# Nanobody variants against a stress-response A/B barrel protein

The nanobody covers a patch of a stress-response A/B barrel domain-containing protein from Flavobacteriales. The patch comprises the end of a helix bearing two neighbouring isoleucines, the loop and strand that follow it, and a second helical region alongside. It presents nonpolar side chains, polar side chains and exposed backbone.

Target sequence: MKKLTFLILLLTAVSNYAQKESIEAPLLHSVYFWLENPNSTTDQAAFEAAIQKLIITNPQGLRSYLGKPARTELREVVDNSYTYAYIMTFESREAEAAYQTDPTHLRFIDEAQHLWKKVVVYDAVPIMD

Starting nanobody sequence: DVQLVESGGGLVQAGGSLRLSCAASGFTFDDYKMYWGRQAPGKGREWVSGILPRGSLKAYASSVKGRFTISRDNAKNTLYLQMNNLKPEDTALYYCARVVRTGPPNPDGDYWGQGTQVTVSS

In silico complex, binder last:
Amino acid sequence: MKKLTFLILLLTAVSNYAQKESIEAPLLHSVYFWLENPNSTTDQAAFEAAIQKLIITNPQGLRSYLGKPARTELREVVDNSYTYAYIMTFESREAEAAYQTDPTHLRFIDEAQHLWKKVVVYDAVPIMD
Amino acid sequence: DVQLVESGGGLVQAGGSLRLSCAASGFTFDDYKMYWGRQAPGKGREWVSGILPRGSLKAYASSVKGRFTISRDNAKNTLYLQMNNLKPEDTALYYCARVVRTGPPNPDGDYWGQGTQVTVSS
Repeated sequence: MKKLTFLILLLTAVSNYAQKESIEAPLLHSVYFWLENPNSTTDQAAFEAAIQKLIITNPQGLRSYLGKPARTELREVVDNSYTYAYIMTFESREAEAAYQTDPTHLRFIDEAQHLWKKVVVYDAVPIMD
Repeated sequence: DVQLVESGGGLVQAGGSLRLSCAASGFTFDDYKMYWGRQAPGKGREWVSGILPRGSLKAYASSVKGRFTISRDNAKNTLYLQMNNLKPEDTALYYCARVVRTGPPNPDGDYWGQGTQVTVSS
């Protein structure tokens, strides 16, 4: 009994540490937006309202992140030119495909597409598991 | 069985405040995105405010931002909407909804409650 209890506590501690070191994302959907008017507080508010509504109402997305350039130390490989970073995870390629045609995503495009001049998408799957 | 029961509606004068509650049962509340919607007489459903499972993101329609505050208490399985500075155009049946996570891309899959009536007199 004491030996089993000690083993359970050790396994729990190791598992917790490992979980903090990795991001679990079956499909990582990374999107960078360049607004037409990146300094317009009106356009910022409209875009943020539309994409936050998308994040909340969409049924396919698992986890999300919405951010802006962090303005870390400028280096040749640092691109601070985008306005917003939008990350969403999906359980599969099929879920991401369903997301693209989902009414919530179509509404987002209809409401917000006029606000940006450029968008870049990087879809990735894990190489480790 | 999934159940969403709204309460806290009523009649209030313009400029007043109300706090709506939505009691949830029959599912693991803190795993789900939740939102409030409303339907005014003769109009379609309008999305009002939403919140992620842990409350890390709250979103609002432009017509209510700055006046309404969404919150949730996951220990009590309850969703809230604090409505301040109410206007006659806020008059509607208010309902809470749970976002569906399965099925084809069709918005009619969300679960929602019966609603609670909010009437704002001028």

Residues are numbered sequentially along each chain, without an antibody numbering scheme. Nothing here is measured in a laboratory: every structure is predicted, and every effect is judged from the modelled interface.

In the starting design, binder K33 in CDR1 hydrogen bonds to the backbone of target I55, N58 and G61 and rests against I56. In CDR2, binder L52 and L57 both cover target I55 and I56, while L57 and A59 meet target Q52. Binder framework residue W47 lies against target K53 and T57. In CDR3, binder V99 contacts target T57 and P59, and binder P107 contacts target P103.

## 1. G103T

The CDR3 mutation G103T outperforms the starting design in silico. The glycine has no consistent contact with the target, whereas the threonine hydrogen bonds to target E91, a loop residue. A hydroxyl is a natural partner for a carboxylate, and threonine also restricts the backbone more than glycine does, so either property may contribute. This variant becomes the running best.

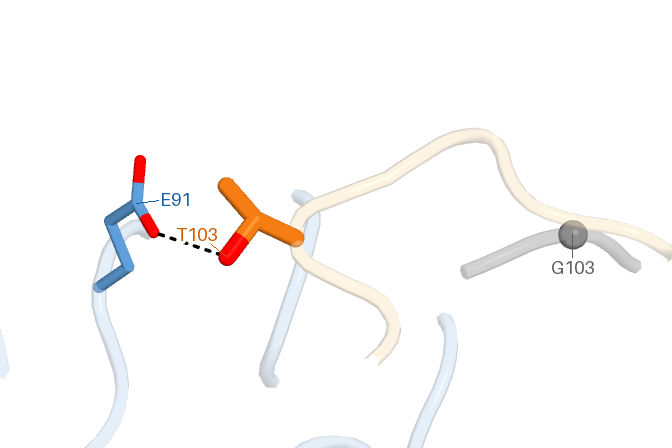
G103T beside target E91, with the old binder laid onto the new pose, the old side chain in gray, the new one in orange and the target in blue. These views use one predicted model apiece and draw its polar contacts as dashes; the description keeps to bonds found in a majority of the models.

## 2. G50T

With G50T in CDR2, the variant underperforms the running best by a wide margin in silico. Binder G50 only grazes target I56, and the threonine variant cannot be placed reliably on the target, so its contacts are unknown. A plausible reading is that a branched side chain has no room so close to the target helix. Glycine is retained.

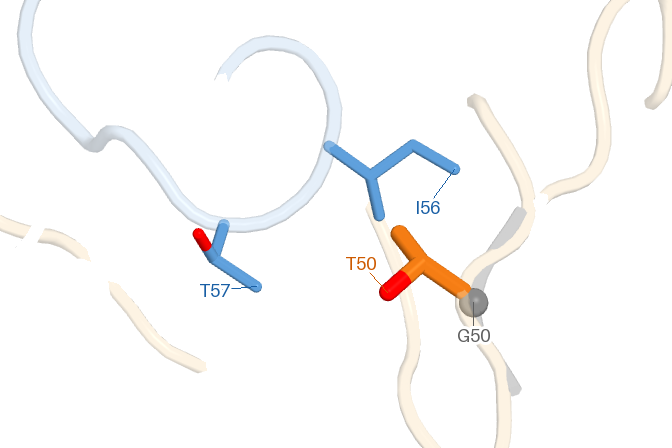
G50T with target I56 and T57, the variant laid onto the earlier design's pose.

## 3. A59F

A59F, also in CDR2, underperforms heavily in silico. The methyl group of binder A59 sits against target Q52 on the helix, and with phenylalanine in its place the prediction gives no dependable binding arrangement. The aromatic ring is probably too large for the space that alanine fills. The running best is unchanged.

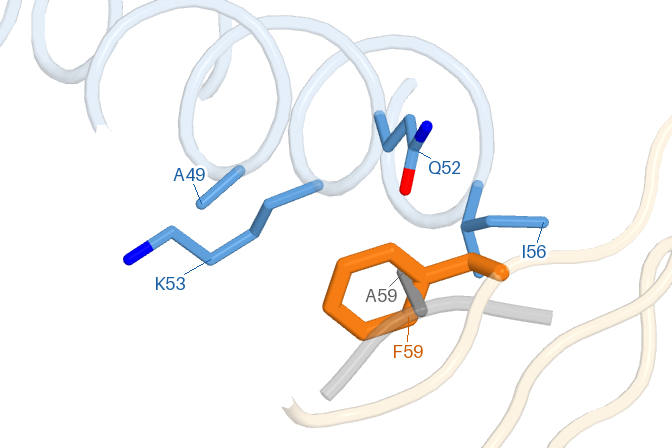
A59F with target A49, Q52, K53 and I56.

## 4. A59L

Placing leucine at the same position, A59L, gives a variant that falls far short of the running best in silico. Again, a complex with alanine against target Q52 gives way to one too uncertain to interpret. Since an aliphatic and an aromatic replacement fare alike, bulk is the likely problem. Alanine stays.

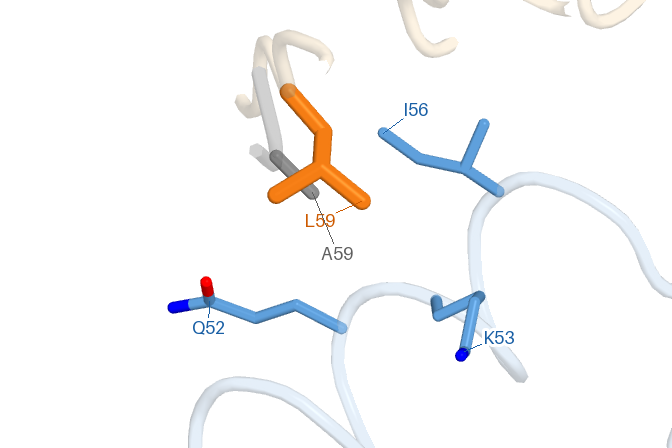
A59L with target Q52, K53 and I56.

## 5. T102S

T102S in CDR3 outperforms the running best in silico. The threonine makes only glancing contact with target P59 and Q60, while the serine forms a backbone-to-backbone hydrogen bond with target P59. That bond plausibly fastens CDR3 to the target loop, although the contacts do not show why removing a methyl group lets it form. The running best now carries G103T and T102S.

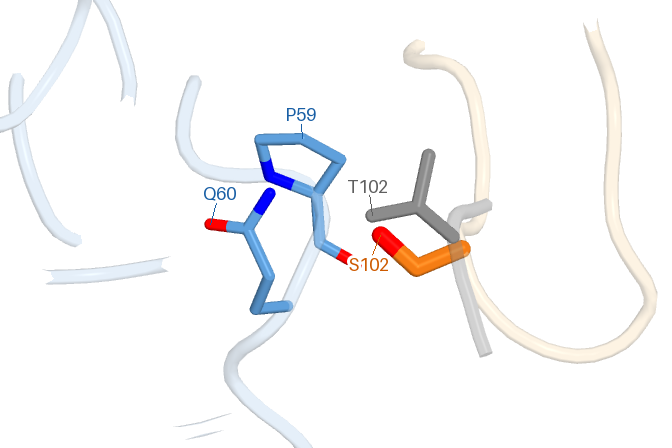
T102S with target P59 and Q60.

## 6. Y32S and P104A

Together, Y32S in CDR1 and P104A in CDR3 outperform the running best by a large margin in silico. Binder position 32 has no persistent target contact as either tyrosine or serine. Binder P104 has none either, but A104 hydrogen bonds through its backbone to target Q60. Nearby, binder N106 gains contact with target P59 and a backbone hydrogen bond to target D102, while binder V100 loses its packing against P59.

Replacing proline frees a backbone NH and relaxes the loop's geometry, which could let CDR3 settle differently on the target. Neither mutation is tested alone, however, so the gain belongs to the pair. Both are carried forward.

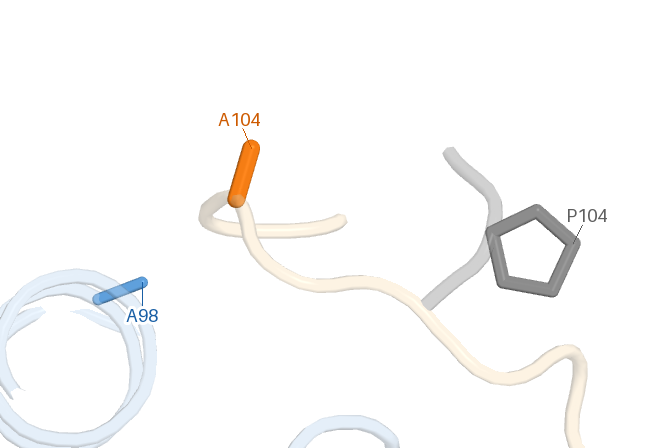
P104A with target A98, the old binder laid onto the new pose.

## 7. P107Y

The CDR3 variant P107Y performs about level with the running best in silico. Binder P107 by now only brushes target P103. Tyrosine packs against that residue and hydrogen bonds to the backbone of target T101. These additions bring no clear benefit, perhaps because they are offset by the loss of proline's rigidity, and the mutation is not kept.

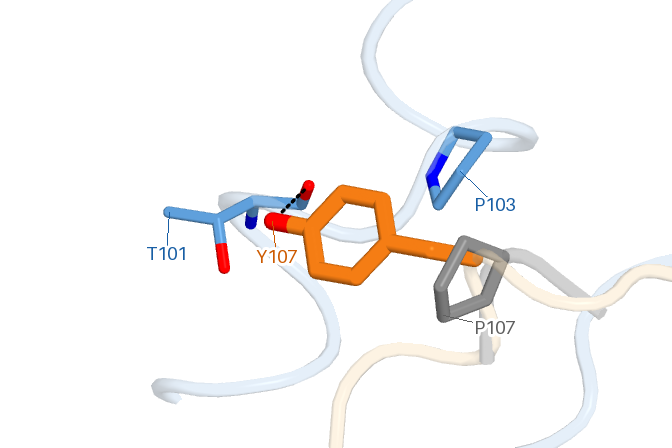
P107Y with target T101 and P103.

## 8. L52Q

L52Q in CDR2 underperforms in silico. Leucine lies against target I55 and I56, and glutamine exchanges that packing for a hydrogen bond to target S64 on the strand. A polar bond there appears to be poor compensation for uncovering two nonpolar side chains. The running best keeps L52.

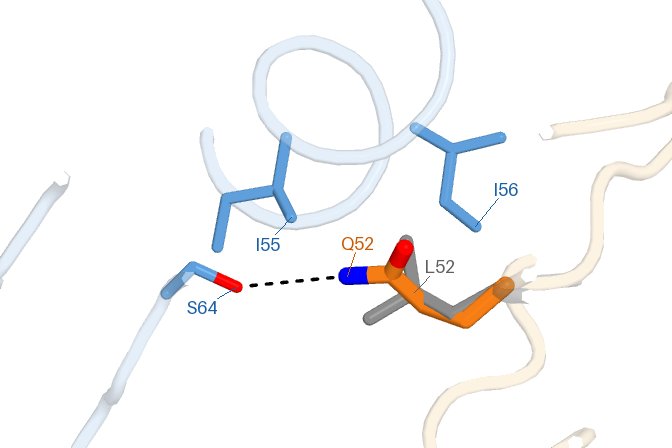
L52Q with target I55, I56 and S64.

## 9. L52D and S102L

Combining L52D in CDR2 with S102L in CDR3 produces a variant that greatly underperforms in silico. The aspartate loses leucine's packing on target I55 and I56 and scarcely reaches I56. Binder L102 keeps the backbone hydrogen bond with target P59 and also packs against it. Elsewhere, binder L57 loses contact with target Q52, and binder N106 with target P59.

A short, charged side chain beside the isoleucines is a likely liability, since a carboxylate is costly to shield from water, but its effect cannot be separated from that of S102L. Neither mutation is adopted.

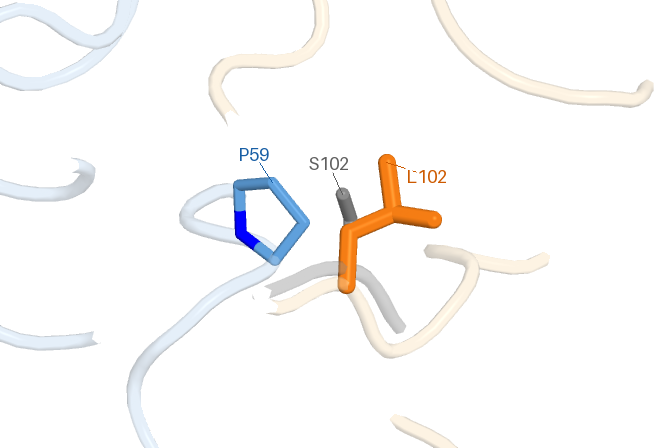
S102L with target P59.

## 10. V100I

Lengthening a CDR3 side chain through V100I leaves performance essentially unchanged in silico. Valine and isoleucine both make only marginal contact with target P59, so the extra carbon seems to find nothing to cover. Valine remains in the running best.

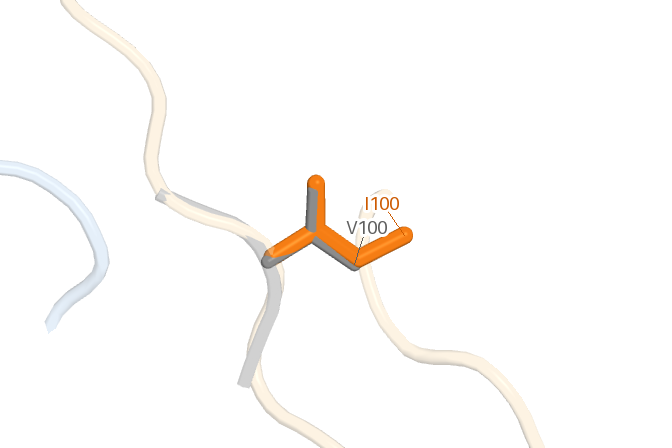
V100I, with no target residue close enough to be drawn.

## 11. I51H and S102V

The variant carrying I51H in CDR2 and S102V in CDR3 underperforms the running best in silico. Binder position 51 just skims target I56 with either side chain. Binder V102 preserves the backbone bond with target P59 and adds packing there, but binder N106 loses its backbone hydrogen bond to target D102.

Histidine may disturb the nanobody's own packing beneath CDR2, or valine may shift CDR3. The paired change does not distinguish these possibilities, and both mutations are dropped.

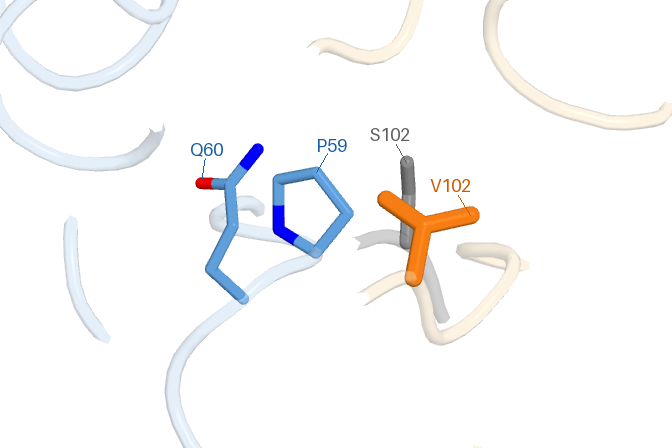
S102V with target P59 and Q60.

## 12. A104S

A104S in CDR3 roughly matches the running best in silico. Serine makes the same backbone hydrogen bond to target Q60 as alanine, and its hydroxyl gains no target partner. This fits an interaction that depends on the main chain and accepts either small residue. Alanine is retained.

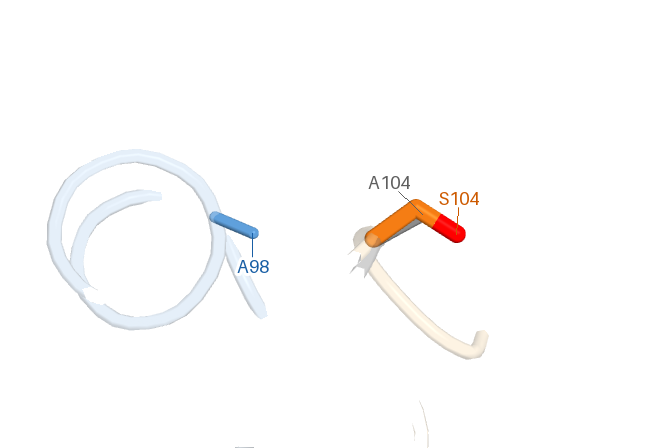
A104S with target A98.

## 13. T103K

With T103K in CDR3, the variant is on a par with the running best in silico. In the running best, binder T103 now rests against target A95 in the second helical region. Lysine instead lies along target E91 and forms a salt bridge with it. Exposed salt bridges compete with water and require a flexible side chain to hold still, which may explain the even trade. Threonine stays.

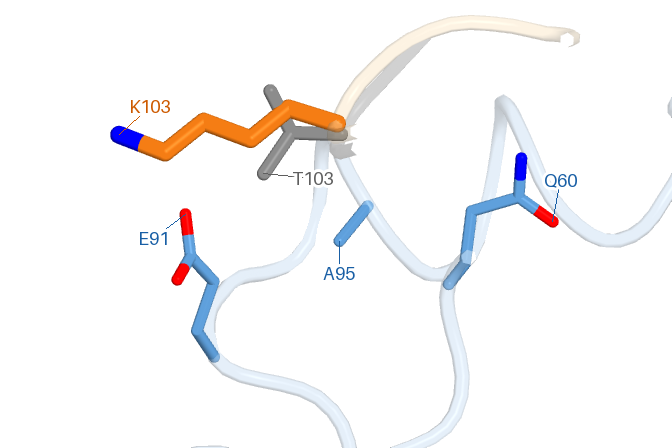
T103K with target Q60, E91 and A95.

## 14. L52V

The conservative CDR2 mutation L52V underperforms in silico. Valine is nonpolar but shorter than leucine, and it hardly reaches target I55 and I56. Other contacts change too: binder R54 comes close to the like-charged target R63, binder R101 gains a salt bridge with target E91, and binder N106 loses its packing on target P59.

Taken with L52Q, this suggests that the position needs leucine's reach as well as its nonpolar character. The mutation is not carried forward.

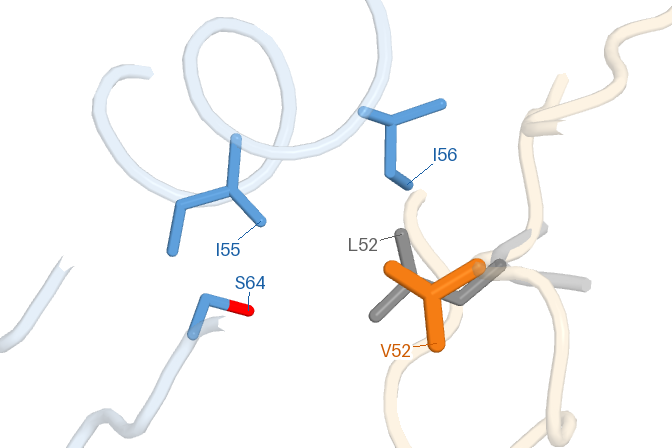
L52V with target I55, I56 and S64.

## 15. L52K and S102W

When L52K in CDR2 is paired with S102W in CDR3, the variant underperforms the running best in silico. Lysine gives up the packing on target I55 and I56 and hydrogen bonds to both the side chain and backbone of target S64. Tryptophan keeps the backbone bond with target P59 and spreads across target P59, Q60, E94, A95 and A98.

Its CDR3 neighbours lose contacts, however: binder T103 with target A95, binder A104 with target Q60, and binder P105 with target A98. The large ring may displace them, and the lysine repeats the exchange seen with L52Q, so either mutation could be responsible. Neither is kept.

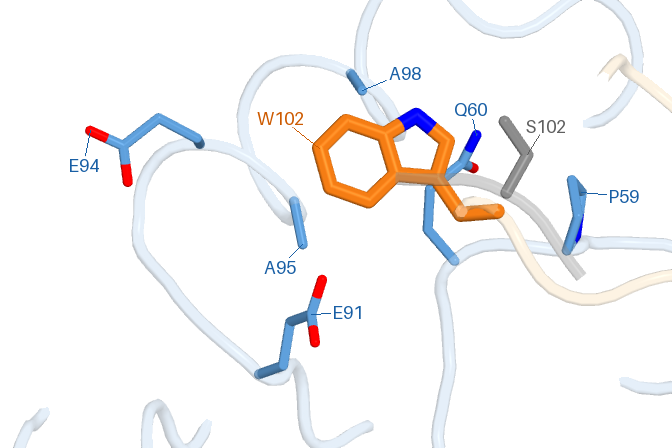
S102W with target P59, Q60, E91, E94, A95 and A98.

## The best design and what the target favors

The best design overall is variant 6, which carries Y32S, T102S, G103T and P104A. It far outperforms the starting design in silico, and its interface is predicted with confidence.

Final nanobody sequence: DVQLVESGGGLVQAGGSLRLSCAASGFTFDDSKMYWGRQAPGKGREWVSGILPRGSLKAYASSVKGRFTISRDNAKNTLYLQMNNLKPEDTALYYCARVVRSTAPNPDGDYWGQGTQVTVSS

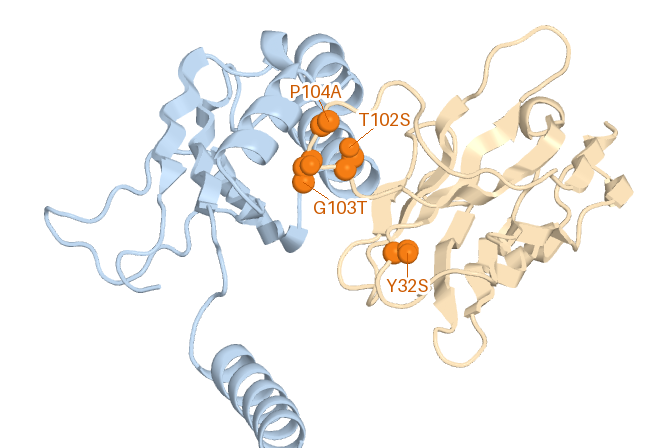
The whole final complex, with the target in pale blue, the binder in pale orange and the side chains that differ from the start as orange spheres.

The predictions favor a close nonpolar fit over target I55 and I56, supplied by binder L52 and L57. Leucine is preferred at binder position 52, where every variant with a shorter, polar or charged replacement ranks lower, although the charged residues appear only alongside a second mutation. Binder positions 50 and 59 favor the very small glycine and alanine. Binder K33, which bonds to the backbone at the end of the target helix, and the packing residues W47 and V99 also carry the modelled interface, but no alternatives to them are tested.

In CDR3, the predictions favor backbone hydrogen bonds from binder S102, A104 and N106 to target P59, Q60 and D102, respectively. Serine is the best-supported choice at binder position 102, since threonine ranks below it and leucine, valine and tryptophan occur only in pairs that underperform. Binder position 104 accepts alanine or serine, 103 threonine or lysine, 100 valine or isoleucine, and 107 proline or tyrosine. On this computed evidence, a binder should avoid added bulk at positions 50 and 59, polar bonds bought by uncovering the target's isoleucines, and extra side-chain contacts that come at the expense of the CDR3 backbone bonds.